Researcher: The target is FAD assembly factor SdhE from Coxiella burnetii: MNEPLASKKIRWKCRRGMLELDILLERFYEEKFRSLTKNEKEIFNQLLDQPDPLLYDWLLGHVTPESSEFKKIIRKIQQLSS

The starting design is an 88-residue minibinder: SRELRERPLVDELVEKHSNQVEEYAADMGEEINPGGPPSDEQIDELTDEFVDMLLKQKGIDASPAMRRELFRKMRKRVKRKLREVANQ

The two are predicted to dock like this:
């Protein structure tokens, strides 16, 4: 089954090599990414360009980013894992 | 010196991510050029994309020398994998 190239690149960006991050990000990609709006997909793509320590803090360490767009997508990722 | 500290880091990154870059190359190479032999431009593009992604995600501010060495080593793996897939 062929996944669109742009989406496949995003899927590859979910693989961080850190168990906790990989579980959260890969599950979110598989279960929710396709239902995101075009803008939300782009915000998720930008989030995946952030360094592992920041992503870890935001998703798992109870730190809130200043970006309201990052806050929204992070909440969606966290809600899926609950 | 910075170069002396960076050489072991390049070797570590290549070791830790060699399977990932090869899987990336196989998966993305199939989408970009299905059934065709790999060109140098495709090999370079996939290698650049993987190296840039890896450095951003690990938060590594690589010197130009470090980036060139990482690119060179990853490129060998991308090229080998794409040729392997094309010769199946």
């Amino acid at each position: 089954m062929n996944e669109p190239l742009a989406s496949k690149k995003i899927r590859w960006k979910c693989r961080r090599g850190m168990l906790e991050l990989d579980i959260l990000l890969e599950r979110f990609y598989e279960e929710k990414f396709r239902s995101l709006t075009k803008n939300e997909k782009e915000i998720f793509n930008q989030l995946l360009d952030q360094p592992d320590p920041l992503l870890y803090d935001w998703l798992l360490g109870h730190v809130t980013p200043e970006s309201s767009e990052f806050k929204k997508i992070i909440r969606k990722i966290q809600q899926l894992s609950s | 010196s910075r170069e002396l500290r960076e050489r072991p880091l390049v070797d570590e990154l290549v070791e830790k991510h060699s399977n990932q870059v090869e899987e990336y190359a196989a998966d993305m190479g199939e989408e970009i050029n299905p059934g065709g032999p790999p060109s140098d431009e495709q090999i370079d593009e996939l290698t650049d994309e993987f190296v840039d992604m890896l450095l951003k995600q690990k938060g590594i501010d690589a010197s130009p020398a470090m980036r060139r060495e990482l690119f060179r080593k990853m490129r060998k793996r991308v090229k080998r994998k794409l040729r392997e897939v094309a010769n199946q």

Where do they meet?

Modeller: The structures are computed, and every effect on binding is a prediction rather than a measurement. The binder's first helix lies against target L5, K8, K9 and W12, with its acidic side chains pairing with target K8, R11 and R15. Its second helix reaches target K9, K13, R16, L48, D49 and D52.

Researcher: What happens with M to I at binder position 28 and D to N at 61?

Modeller: M28, in the first helix, touches target L5, K8 and K9, while loop residue D61 has no stable contact. Computed binding goes up slightly, and both substitutions are kept. I28 retains those neighbours and adds target W12. Its branched shape may fit better, though the two substitutions are not separated.

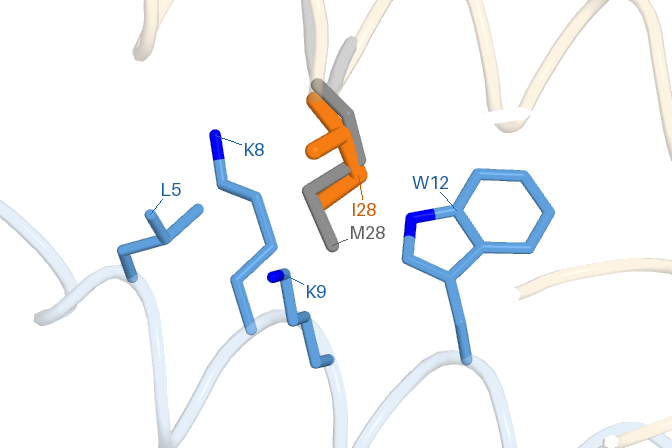
M to I at position 28 beside target L5, K8, K9 and W12, with the old side chain gray, the new one orange and target residues blue. In every panel, a dashed line is a polar contact in that particular model; the text goes by what most predictions agree on, which may be fewer bonds.

Researcher: And E to N at position 31?

Modeller: E31, in the first helix, rests against target L5 and forms a salt bridge with K8. Predicted affinity is about the same, so E31 stays. N31 still touches L5 and hydrogen-bonds to K8, suggesting that a neutral polar group can stand in for the charge.

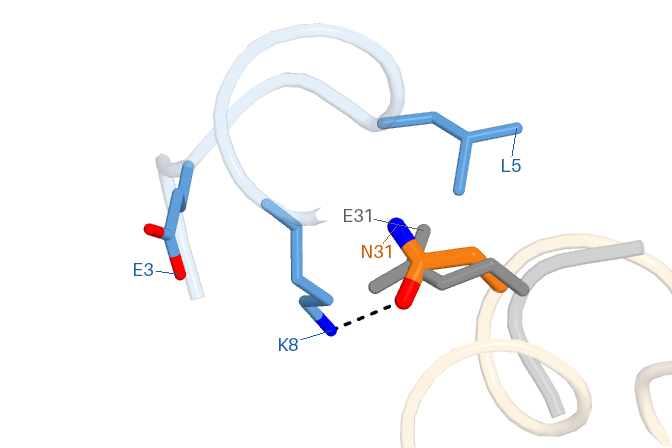
E to N at position 31, with target E3, L5 and K8.

Researcher: What about Q to R at position 20 with K to R at 56?

Modeller: Q20, in the first helix, touches target W12 and hydrogen-bonds to the R15 backbone. K56, in the second, lies against target D49. This variant comes out behind in the prediction and is dropped. R20 bonds to the backbone of target R15 and R16, and R56 pairs with D49, while binder Q57 loses its bond to target L48. Placing arginine beside two target arginines may be costly, but either substitution could be responsible.

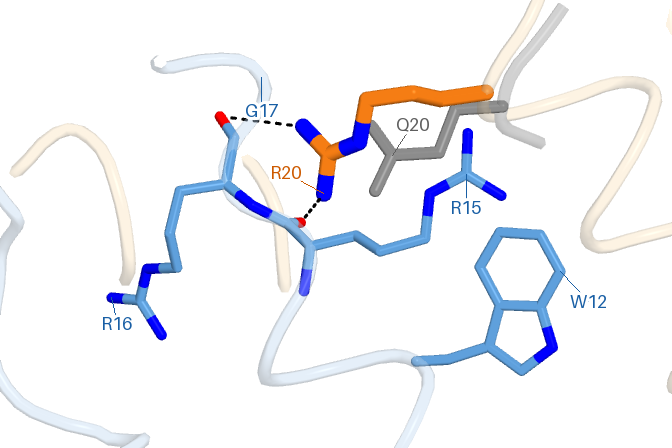
Q to R at position 20, with target W12, R15 and R16.

Researcher: What does Q to K at position 57 do?

Modeller: Q57, in the second helix, touches target R16 and hydrogen-bonds to the backbone of K13, L48 and D52. Predicted affinity increases, making this the best design so far. K57 bonds to the backbone of target W12 and R15, lies against K13 and R16, and keeps the D52 bond. Its flexible chain and positive tip probably suit the oxygen atoms around this loop.

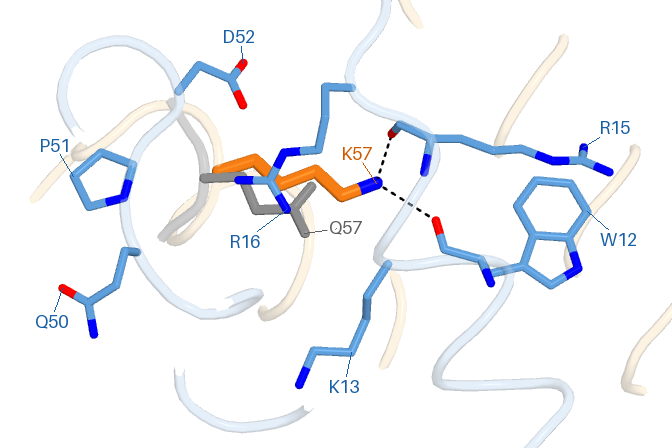
Q to K at position 57, with target W12, K13, R15, R16 and D52.

Researcher: And K to R at position 56 alone?

Modeller: K56 now has a salt bridge with target D49. The substitution is predicted to weaken binding, so lysine stays. R56 touches D49 without that bridge, perhaps because its broader tip fits less well in this setting.

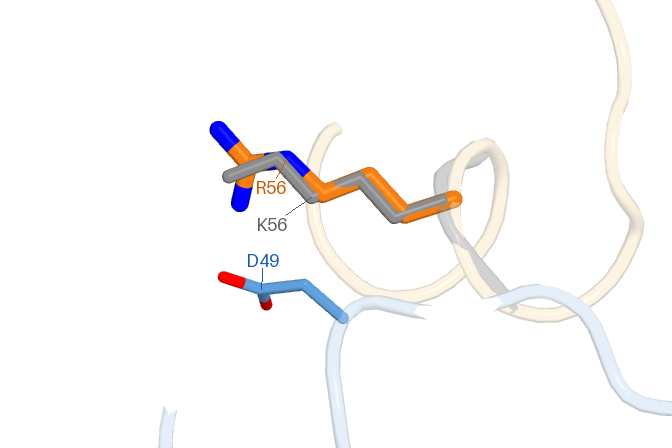
K to R at position 56, with target D49.

Researcher: Suppose K to R at 56 comes with E to R at 23 and R to E at 80?

Modeller: E23, in the first helix, touches target W12 and pairs with R15. K56 pairs with target D49, and R80, in the third helix, has no lasting contact. Computed binding goes down, and none is kept. R56 holds the bridge here, but R23 retains only the W12 contact. Repulsion from target R15 may contribute.

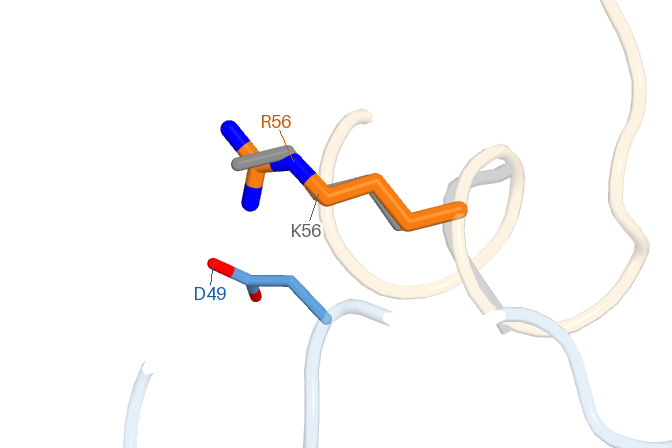
K to R at position 56, shown beside target D49.

Researcher: How about M to V at position 53 with K to R at 56?

Modeller: M53, in the second helix, lies against target W12 and K13, and K56 pairs with target D49. There is a large predicted loss, and the variant is discarded. R56 keeps the bridge, but V53 only grazes K13, and binder I28 also loses W12. Valine is probably too short to fill the space, though its effect is not isolated.

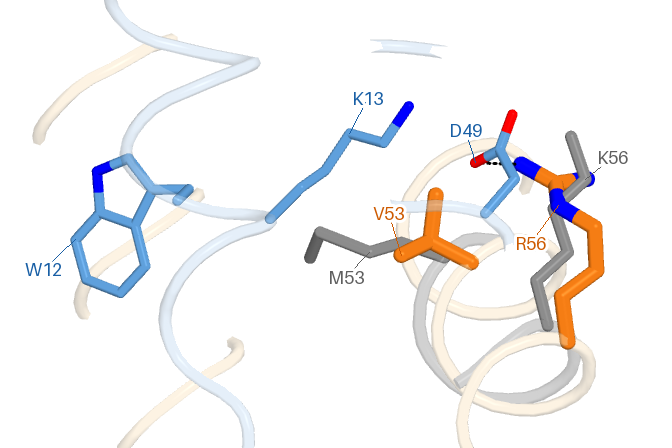
M to V at position 53 and K to R at 56, with target W12, K13 and D49.

Researcher: What of Q to N at position 20, E to A at 31 and F to R at 71?

Modeller: Q20 now only brushes target W12, E31 contacts target L5 and K8, and F71, in the third helix, has no stable target contact. Computed binding hardly changes, so the best design so far stands. N20 and A31 make only marginal contact, and R71 makes nothing lasting. Binder I32 and F50 pick up target L5 and W12 respectively, possibly offsetting the lost salt bridge and packing.

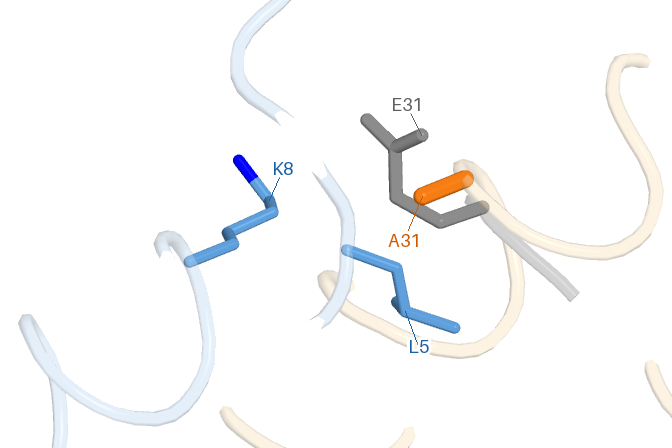
E to A at position 31, with target L5 and K8.

Researcher: And Q to T at position 20, I to L at 28 and K to Q at 57?

Modeller: Q20 grazes target W12, I28 touches target L5, K8, K9 and W12, and K57 bonds to the target backbone at W12, R15 and D52. Predicted affinity decreases sharply, and all three are dropped. T20 gains packing against W12, L28 loses it, and Q57 returns to its starting contacts. Giving up the isoleucine and lysine interactions together plausibly explains the size of the drop.

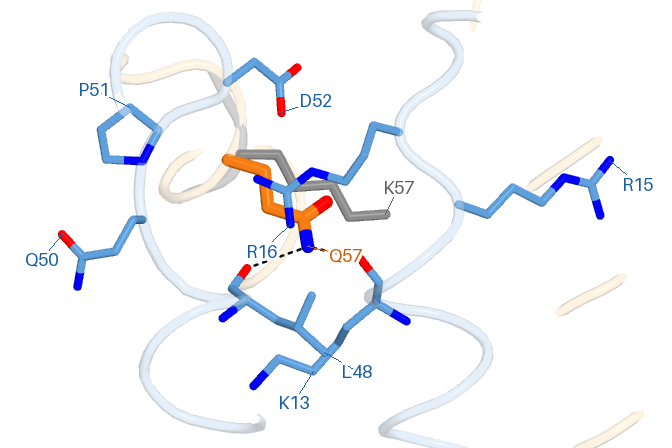
K to Q at position 57, with target K13, R16, L48 and D52.

Researcher: What if K to Q at 57 accompanies E to D at 23 and A to K at 65?

Modeller: K57 has those same backbone bonds, E23 touches target W12 and pairs with R15, and A65, in the third helix, has no persistent contact. The variant comes out behind in the prediction and is set aside. The shorter D23 keeps W12 but loses the salt bridge, while Q57 again bonds to target K13, L48 and D52. That fits the earlier preference for lysine at 57.

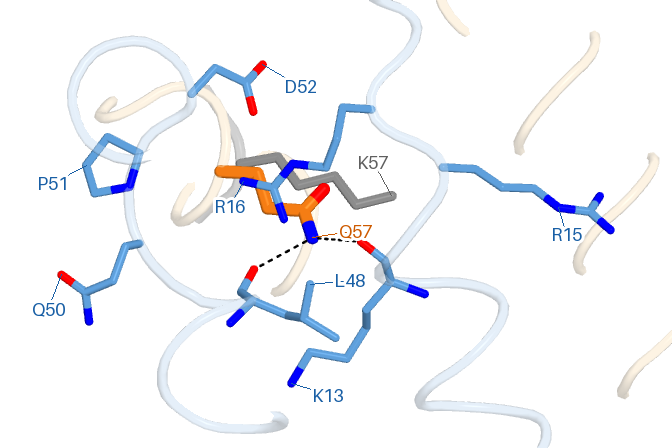
K to Q at position 57, among target K13, R15, R16, L48 and D52.

Researcher: How do E to L at position 23, T to V at 47 and M to F at 53 fare?

Modeller: E23 contacts target W12 and R15, M53 touches target W12 and K13, and T47, in the second helix, has no stable contact. There is a slight predicted gain, and all three carry forward. L23 keeps W12 without the R15 bridge, F53 lies against target K13 and R16, and V47 stays off the interface. Binder K57 trades its W12 and R15 bonds for one to the target R16 backbone and a salt bridge with D52. The ring may suit the long carbon stems of K13 and R16, but no single substitution can be credited.

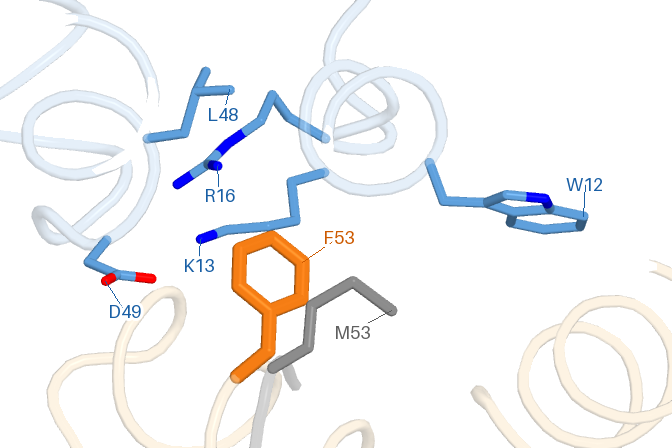
M to F at position 53, with target W12, K13 and R16.

Researcher: And Q to F at position 20 with V back to T at 47?

Modeller: Q20 scarcely reaches target W12, and V47 has no lasting contact. Computed binding goes down, so neither is adopted. F20 rests against target W12 and R15, T47 adds no contact, and binder I32 loses target L5. These contacts do not clearly explain the result.

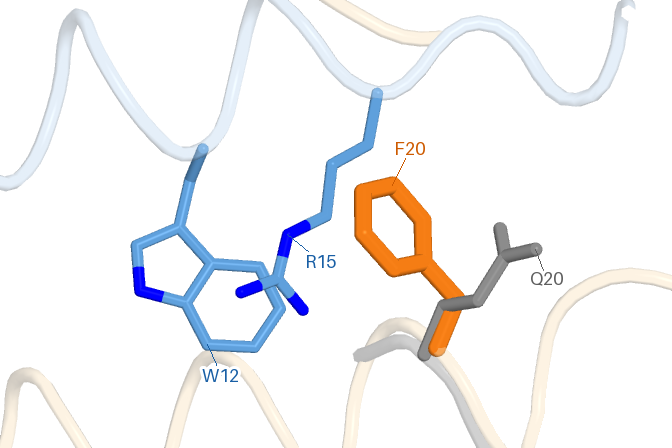
Q to F at position 20, with target W12 and R15.

Researcher: What about E to Q at position 31?

Modeller: E31 touches target L5 and pairs with K8. Predicted binding is essentially level, and E31 remains. Q31 keeps L5 and hydrogen-bonds to target K8 and the E3 backbone, again suggesting that the charge is dispensable.

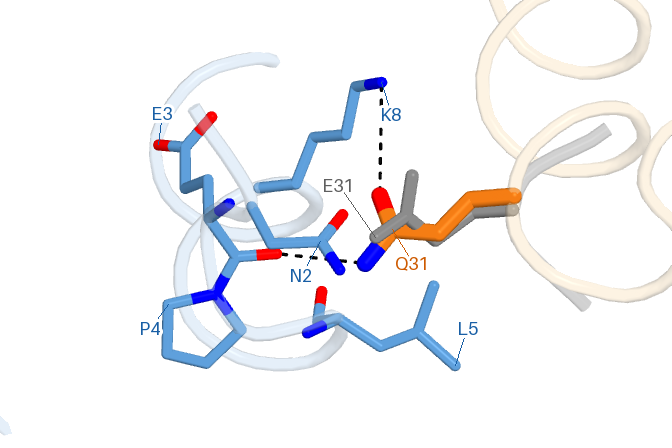
E to Q at position 31, with target E3, L5 and K8.

Researcher: What happens with L to E at position 4, K to R at 56 and F to K at 71?

Modeller: Binder L4, in the first helix, and F71 have no stable target contact, while K56 pairs with target D49. Predicted affinity increases slightly, and all three are kept. E4 and K71 remain off the interface, and R56 keeps the bridge but approaches the like charge of target K13. Binder E49 gains packing against target K9, and I28 loses target L5. The contacts do not explain the gain, and R56 alone was unfavorable earlier.

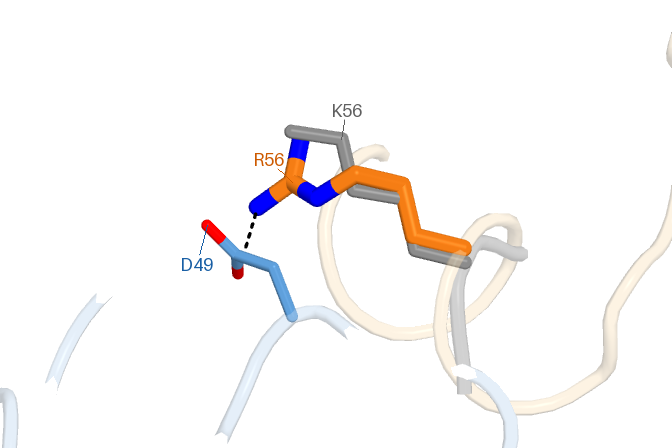
K to R at position 56, next to target D49.

Researcher: Which design is best overall?

Modeller: That last variant, which has a confidently modelled interface and a large predicted gain over the start: SREERERPLVDELVEKHSNQVELYAADIGEEINPGGPPSDEQIDELVDEFVDFLLRKKGINASPAMRRELKRKMRKRVKRKLREVANQ

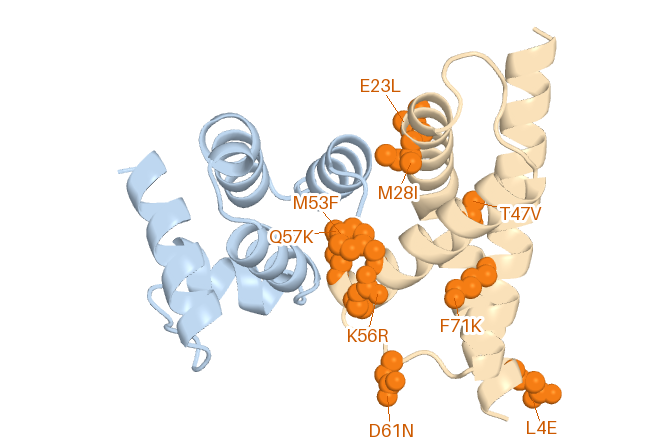
The whole final complex, with the target pale blue, the binder pale orange and side chains that differ from the start as orange spheres.

Researcher: What does this target want from a binder?

Modeller: The predictions favor nonpolar packing around target W12, L5 and the stems of K8 and K9, supplied by binder L23, Y24, I28 and I32. Acidic D27 and E49 on the binder pair with target K8 and K9, though neither was varied, while position 31 tolerates neutral side chains. The clearest single preference is lysine at 57, beside target R16 and D52. Position 53 appears to need a large hydrophobic side chain, such as methionine or phenylalanine, and a positive residue at 56 pairs with target D49, with no evidence that arginine itself is better than lysine.

The predictions argue against glutamine at 57 and, less certainly because they came with other substitutions, valine at 53, arginine or aspartate at 23, and bulky arginine or phenylalanine at 20.